# A nanobody against an aromatic sheet

How does a protein grip a surface made largely of strands, where broad tryptophan and tyrosine rings lie among aliphatic and charged side chains? The rings offer nonpolar area to cover, but they also carry polar groups, and burying those without a partner has a cost. That was the problem posed by our target, a cell wall-binding protein from Dorea formicigenerans. Every structure and effect here was predicted, and no binding measurement played any part.

The target sequence: MKTGAFWIDRKGYLAEADGSIVNCKNSWYYMKSNQKWYYFDENGSFVADKIINLDSVEYYLSYNGEL

The starting nanobody: QVQLQESGGGLVQAGGSLRLSCAASGNTSSIILMGWYRQAPGKERELVASILRPGPTNYADSVKGRFTISRDNAKNTVYLQMNSLKPEDTAVYYCAALDSYSARIFGGGIDGYGYWGQGTQVTVSS

Modelled complex:
Amino acid sequence: MKTGAFWIDRKGYLAEADGSIVNCKNSWYYMKSNQKWYYFDENGSFVADKIINLDSVEYYLSYNGEL
Amino acid sequence: QVQLQESGGGLVQAGGSLRLSCAASGNTSSIILMGWYRQAPGKERELVASILRPGPTNYADSVKGRFTISRDNAKNTVYLQMNSLKPEDTAVYYCAALDSYSARIFGGGIDGYGYWGQGTQVTVSS
Repeated sequence: MKTGAFWIDRKGYLAEADGSIVNCKNSWYYMKSNQKWYYFDENGSFVADKIINLDSVEYYLSYNGEL
Repeated sequence: QVQLQESGGGLVQAGGSLRLSCAASGNTSSIILMGWYRQAPGKERELVASILRPGPTNYADSVKGRFTISRDNAKNTVYLQMNSLKPEDTAVYYCAALDSYSARIFGGGIDGYGYWGQGTQVTVSS
């Protein structure tokens, strides 16, 4: 059973501890198991290894997609 | 620099309510996450609730449904409404703020919070 952050064909997926896949778009998600925030883009992929700008505020998402 | 000032702590009977306030002052433009942590005697400091700058919130399982974090952007103030208080909620409550630069270097967890208040005592009697 896959849990946590993973990629399939360059799309980032996040699985809860029970294996269910997070289904978010253009929104923040808090993962309780690792106590980290993630941001999902318009395609439902978590953003990783980049700085995003939301309302003139910059947020860095790490290589694993963590804030 | 950012200064955080907590208020609203005190002694309350079980089942009661308190509202904590955390006023932020100084250069707050880079603050992306604010939160409440608590520490009871002999225990590690733990996350109670947090609120991202755009609004999303998170709560520890032990307080979910009883505590509400909110923000007044005009006052640069974050609140923690604590209802249905239990003796196990007794702790010093700390306001903390995470700036974008520290988050990038140290991560978005407790080690990344660069600004902390002095703490306010909450005591819940049975």

Numbering runs sequentially along each chain and follows no antibody scheme. In each round, a script applied swaps to the nanobody's running best, and the variant was compared with that design.

## CDR2 and its neighbours

At the outset, the binder's CDR2 lay across target Trp28, Tyr30 and Trp37, with CDR1 and CDR3 reaching toward target Tyr59, Tyr60 and Leu67.

Round 1 brought Arg53Tyr, Thr57Val and Tyr59Phe, which seemed to leave predicted affinity far lower. Binder Arg53 had rested against target Val57, Thr57 had grazed target Trp37, and the backbone of binder Tyr59 had hydrogen-bonded to target Lys32. The variant could not be placed reliably, so there were no new contacts to inspect.

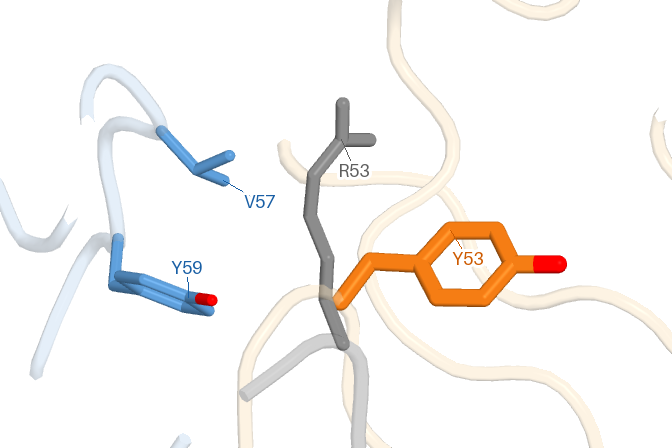
Arg53Tyr near target Val57 and Tyr59, with the old side chain gray, the new one orange and target residues blue. Each close-up shows one of several predicted models, with close polar atoms joined by dashes; the description keeps to bonds found in a majority of the models.

Round 2 combined Pro54Asn, Pro56Ala and Phe106Tyr, and the computed summary was a setback. Both prolines had touched target Trp28, while binder Phe106 had no regular partner. Losing their rigid rings may have loosened CDR2, though the docking was too uncertain to tell.

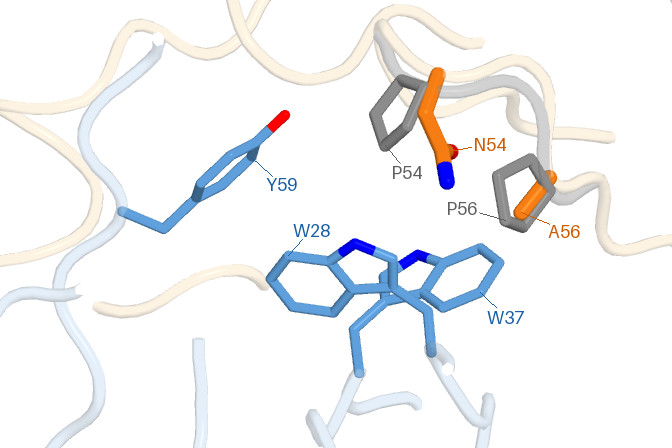
Pro56Ala and Pro54Asn beside target Trp28, Trp37 and Tyr59.

For Ile32Gln, Asn58Asp and Tyr59Ser in round 3, the predicted binding call was a heavy loss. Binder Ile32 had leaned on target Tyr59 and Leu67, and Asn58 on target Tyr30 and Trp37. No dependable arrangement emerged, but polar glutamine and charged aspartate plausibly suited those surfaces poorly.

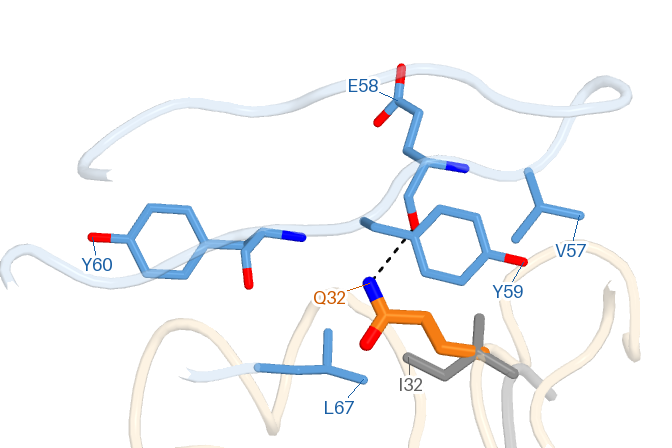
Ile32Gln among target Val57, Glu58, Tyr59, Tyr60 and Leu67.

With Pro56Trp and Asn58Ile in round 4, the binder's hold was expected to loosen. Both original residues had met target Trp37, and isoleucine could not reproduce the asparagine's hydrogen bond to target Lys32. Without a trustworthy complex, the cause stayed open.

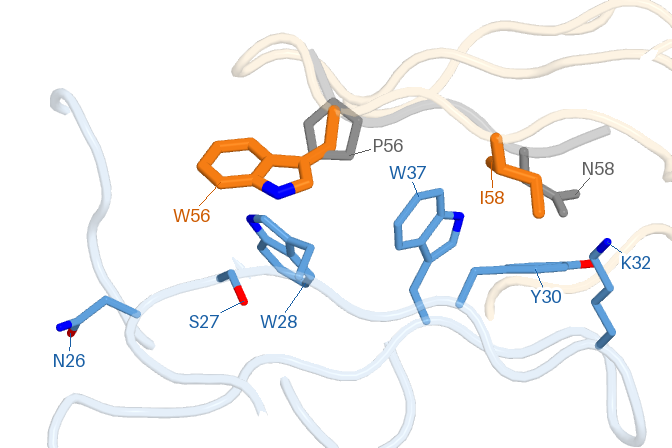
Pro56Trp and Asn58Ile near target Trp28, Tyr30, Lys32 and Trp37.

Round 5 tried Asn58Ser and Phe106Arg, and according to the prediction this variant bound better than the running best. Serine kept the contacts with target Tyr30 and Trp37, although binder positions 58 and 59 lost their hydrogen bonds to target Lys32. Framework Leu47 now reached target Gln35, while Arg106 found no lasting partner. Perhaps the smaller serine let the surfaces settle together, but neither swap was tested alone. Both were carried forward.

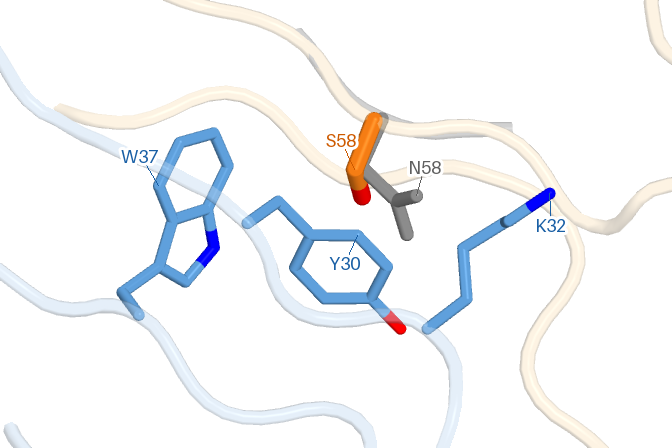
Asn58Ser beside target Tyr30, Lys32 and Trp37.

In the presence of Thr57Asn and Gly109Val, in round 6, modelled binding appeared greatly diminished. The original residues had only brushed target Trp37 and Lys36, respectively, and the variant's position was unresolved. Such light contacts did little to explain the drop.

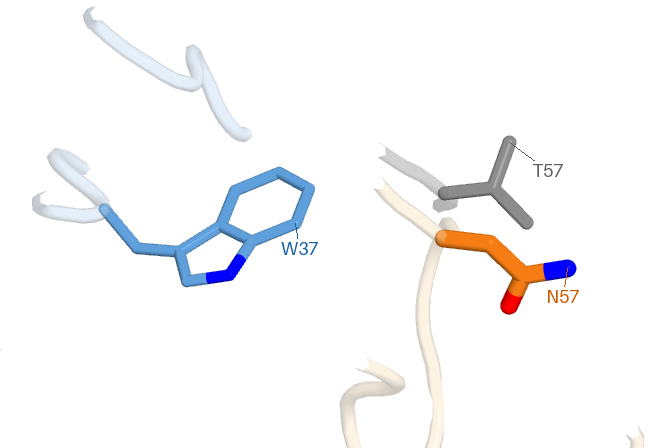
Thr57Asn next to target Trp37.

Round 7's Arg53Ser, Pro56Val and Ser58Trp seemed to leave predicted affinity much lower, with no settled binding mode. Shortening binder Arg53 probably gave up its contact with target Val57, while tryptophan may have crowded the spot where serine had met target Tyr30 and Trp37.

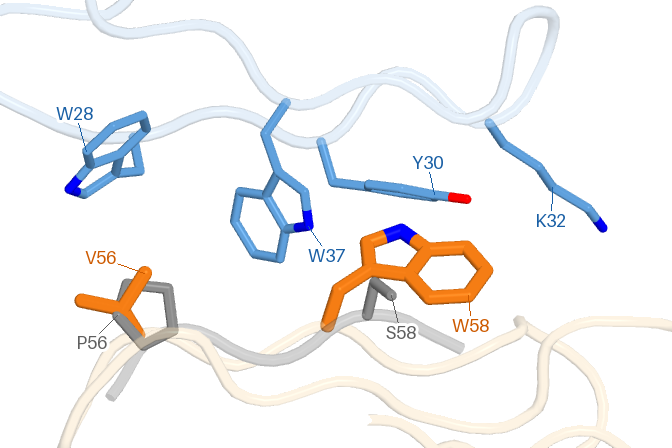
Ser58Trp and Pro56Val against target Trp28, Tyr30, Lys32 and Trp37.

Round 8 paired Pro54His with Ser58Asn, and the computed summary was a setback. Histidine kept proline's contacts with target Trp28 and Tyr59, hydrogen-bonded to both, and reached target Leu54. The restored asparagine still met target Tyr30 and Trp37, but binder Leu47 lost target Gln35. Extra hydrogen bonds did not guarantee a better prediction, possibly because polar groups must shed water to make them.

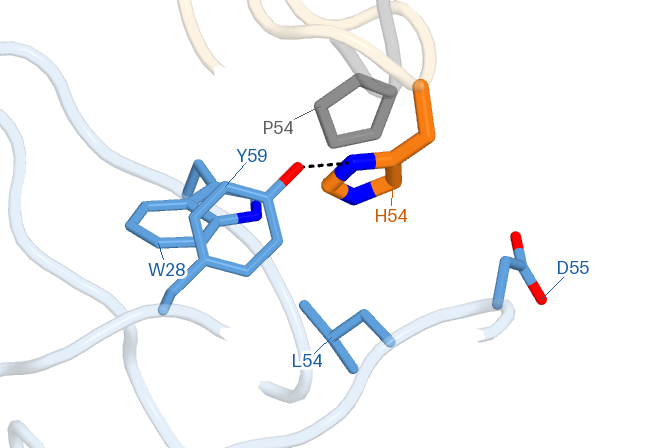
Pro54His among target Trp28, Leu54, Asp55 and Tyr59.

The predicted call for Pro56Ile and Ser58Phe in round 9 was a large loss. Both put more bulk where the binder had already met target Trp37. Crowding was a reasonable suspicion, but no reliable structure supported it.

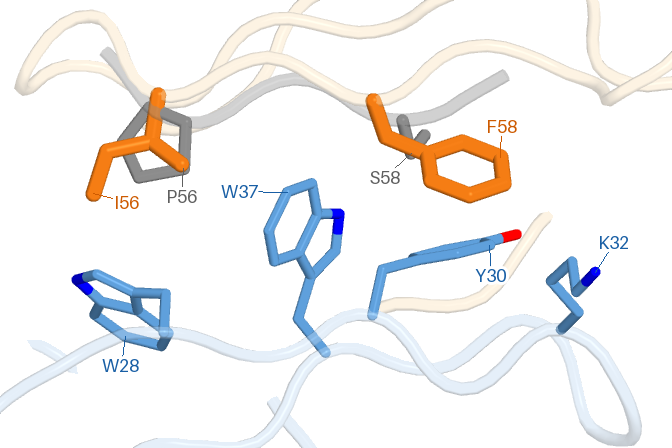
Ser58Phe and Pro56Ile near target Trp28, Tyr30, Lys32 and Trp37.

## Around target Trp37

With Leu33Phe, Ser50Lys and Pro54Met in round 10, the hold was expected to loosen sharply. Binder Leu33 had lain against target Trp37, and Ser50 had hydrogen-bonded to it. The variant found no convincing placement; a long, charged lysine was probably a poor substitute for that short hydroxyl.

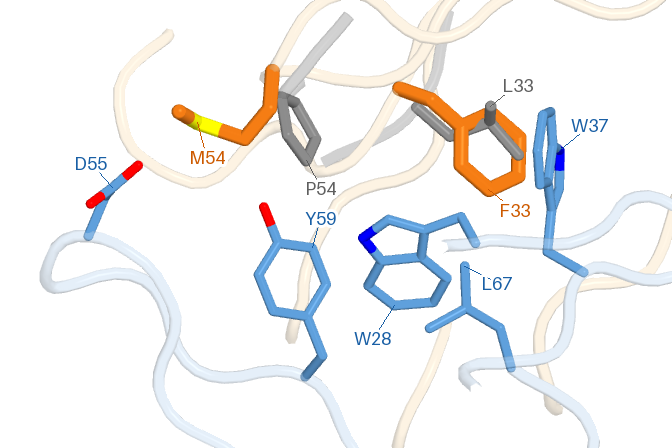
Pro54Met and Leu33Phe, laid onto the earlier design's pose, with target Trp28, Trp37, Tyr59 and Leu67.

According to the prediction, round 11's Leu33Ile and Ser58Phe variant bound far worse than the running best. Isoleucine only skimmed target Trp37 and Leu67. Phenylalanine kept target Tyr30 and Trp37 and added Lys32, but binder Leu47 again lost target Gln35. That had also happened in round 8, suggesting that larger residues at binder position 58 held the framework away.

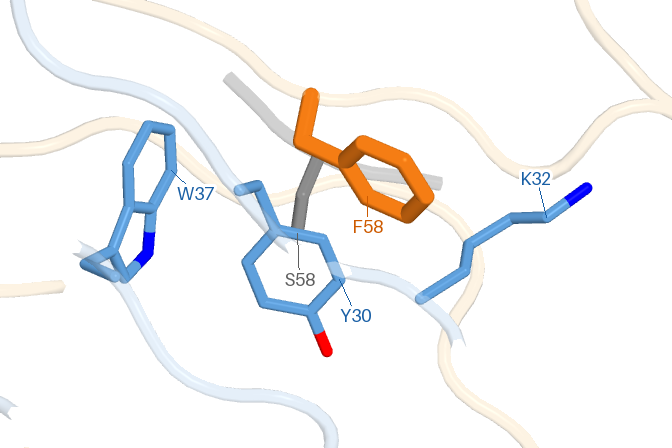
Ser58Phe against target Tyr30, Lys32 and Trp37.

In the presence of Ile32Asn, Leu33Phe and Pro56Ile, in round 12, computed binding appeared strongly diminished, and the docking was uncertain. Asparagine replaced a nonpolar contact with target Tyr59 and Leu67, while the other swaps reshaped the binder's cover over target Trp37. Any of them could have been responsible.

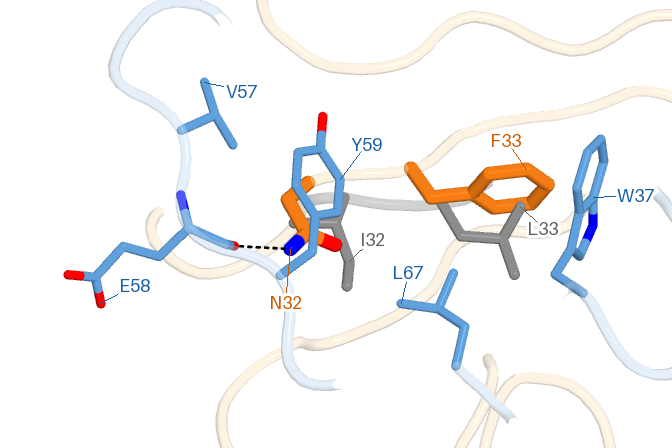
Ile32Asn and Leu33Phe near target Trp37, Tyr59 and Leu67.

## CDR3 and the loops beside it

Round 13 introduced Ser30Met, Pro56Ala and Ala103Ser, which seemed to leave predicted affinity higher. Alanine kept target Trp37, but binder positions 54 and 56 both lost target Trp28. Ser103 began to graze target Tyr60 and Leu67, and Met30 had no consistent partner. These contacts did not explain the gain, though proline was evidently dispensable at binder position 56. All three swaps joined the running best.

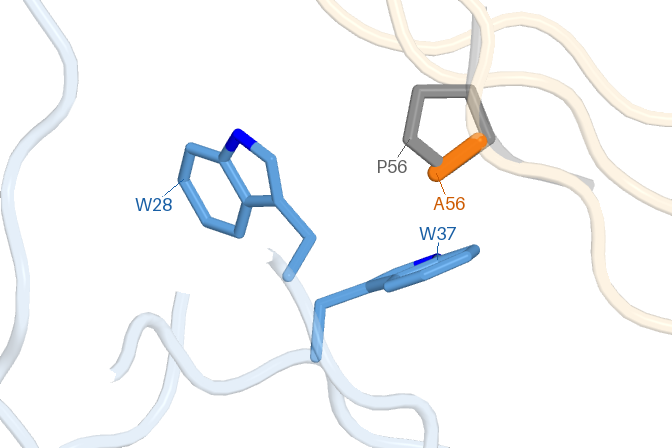
Pro56Ala beside target Trp28 and Trp37.

For Ser100Met and Ser103Thr in round 14, the computed summary was a severe setback. Methionine traded serine's hydrogen bond to the backbone of target Glu58 for packing against that residue and Val57. Threonine brushed only target Tyr60, and binder Gly108 lost its backbone hydrogen bond with target Leu67. Small polar side chains may have fitted this strand better.

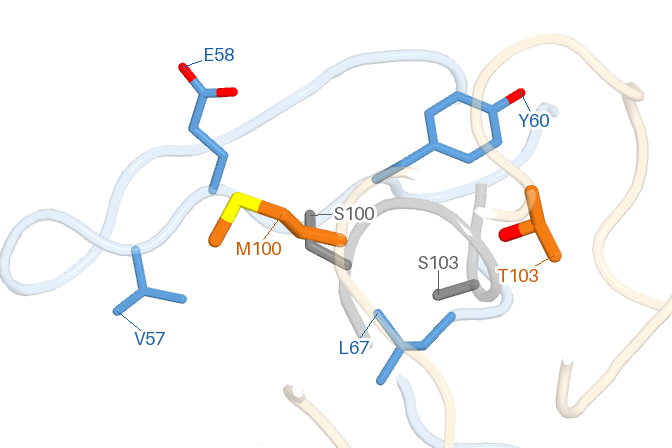
Ser100Met and Ser103Thr along target Val57, Glu58, Tyr60 and Leu67.

The predicted call for Ser50Arg and Leu52Asn in round 15 was a steep loss, with no credible complex. Binder Ser50 had hydrogen-bonded to target Trp37, and Leu52 had bridged target Trp28 and Trp37. A bulky charge and a polar amide likely disrupted that snug arrangement.

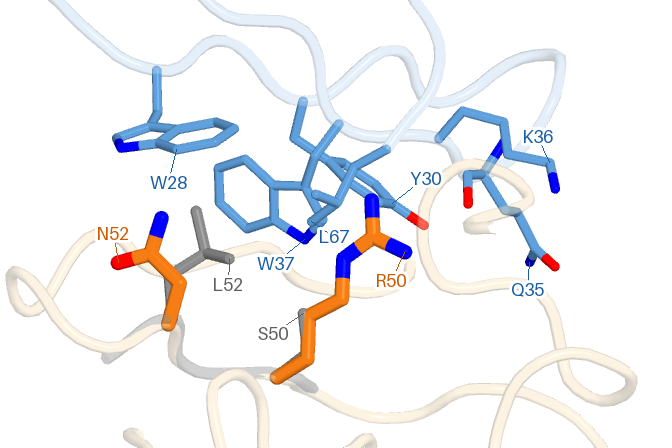
Leu52Asn and Ser50Arg, laid onto the earlier design's pose, with target Trp28, Tyr30 and Trp37.

With Ser58Pro, Arg106Gly and Ile110Glu in round 16, the hold was expected to loosen greatly. Of the replaced residues, only Ser58 had steadily met the target, at Tyr30 and Trp37. Proline might have distorted the binder's backbone there, but the variant could not be positioned with confidence.

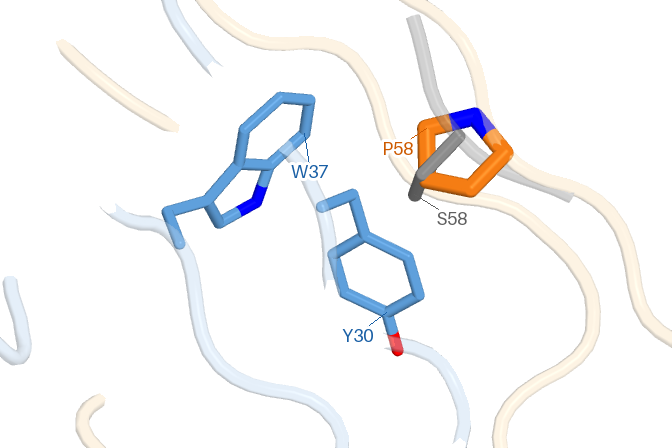
Ser58Pro near target Tyr30 and Trp37.

According to the prediction, round 17's Ser50Trp and Gly108Gln variant bound far worse than the running best. Both original residues had made hydrogen bonds, serine to target Trp37 and glycine to the backbone of target Leu67. No clear pose resulted, and both sites may have lacked room.

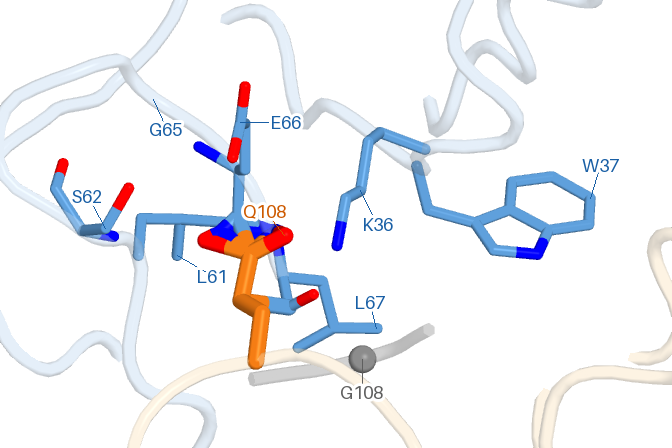
Gly108Gln near target Lys36, Trp37, Glu66 and Leu67.

In the presence of Leu33Asn and Gly108Val, in round 18, modelled binding appeared much diminished, without a dependable geometry. Asparagine offered target Trp37 less nonpolar surface than leucine had, and valine may have restricted the binder's backbone beside target Leu67.

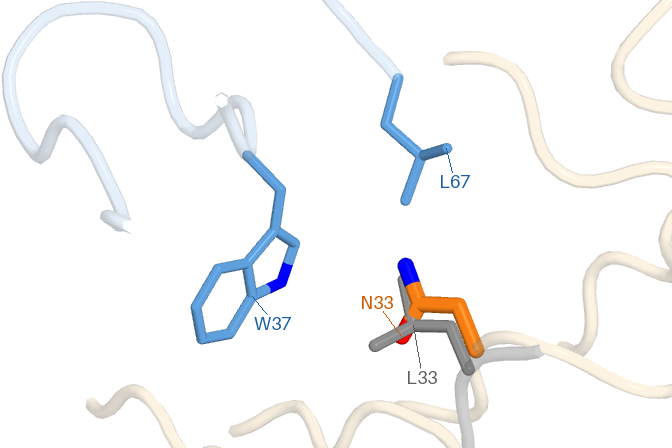
Leu33Asn beside target Trp37 and Leu67.

Round 19 brought Ala56Phe and Gly114Pro, which seemed to leave predicted affinity higher. Where alanine had touched only target Trp37, phenylalanine also reached Trp28, plausibly a good match of ring against rings. Pro114 made no steady contact, though it might have stiffened CDR3, so the credit could not be divided. Binder Asp61 lost its packing against target Lys32, and Gly108 its backbone bond with target Leu67. Both swaps were kept.

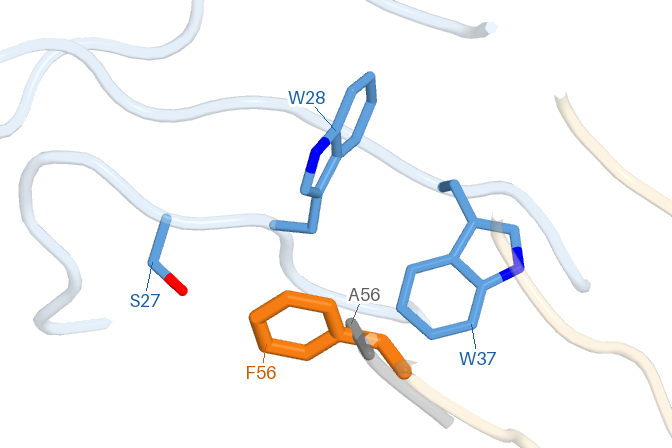
Ala56Phe beside target Ser27, Trp28 and Trp37.

## The whole interface

That variant was the overall best, predicted to bind far better than the start, with moderate confidence in its interface. It carried Ser30Met, Pro56Phe, Asn58Ser, Ala103Ser, Phe106Arg and Gly114Pro.

The final sequence: QVQLQESGGGLVQAGGSLRLSCAASGNTSMIILMGWYRQAPGKERELVASILRPGFTSYADSVKGRFTISRDNAKNTVYLQMNSLKPEDTAVYYCAALDSYSSRIRGGGIDGYPYWGQGTQVTVSS

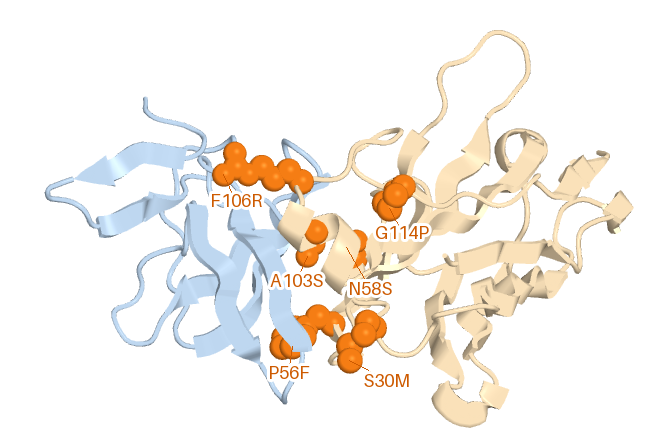
The final complex, with the target pale blue, the binder pale orange and side chains that differ from the start as orange spheres.

So what did this target want? The predictions favored nonpolar cover for its tryptophans: binder Leu52 and Phe56 across Trp28 and Trp37, and Leu33 against Trp37. Beside these they favored small serines, with binder Ser50 hydrogen-bonding to target Trp37 and Ser58 meeting target Tyr30 and Trp37. Framework Leu47 lay against target Tyr30 and Gln35.

Further along, binder Ile32 covered target Tyr59, while Met30 and Arg53 rested on target Val57. The short hydroxyl side chains of binder Ser100 and Ser103 suited a stretch where hydrogen bonds formed to the backbones of target Glu58 and Tyr60. Salt bridges joined binder Asp61 to target Lys32, and binder Arg104 to target Glu58.

The predictions went against variants with bulk at binder positions 50 and 58, polar residues at 32, 33 and 52, or replacements for Gly108. Because swaps always came in groups, those warnings remain inferences. Overall, the predictions favored nonpolar side chains over the rings and small polar ones where space seemed tight.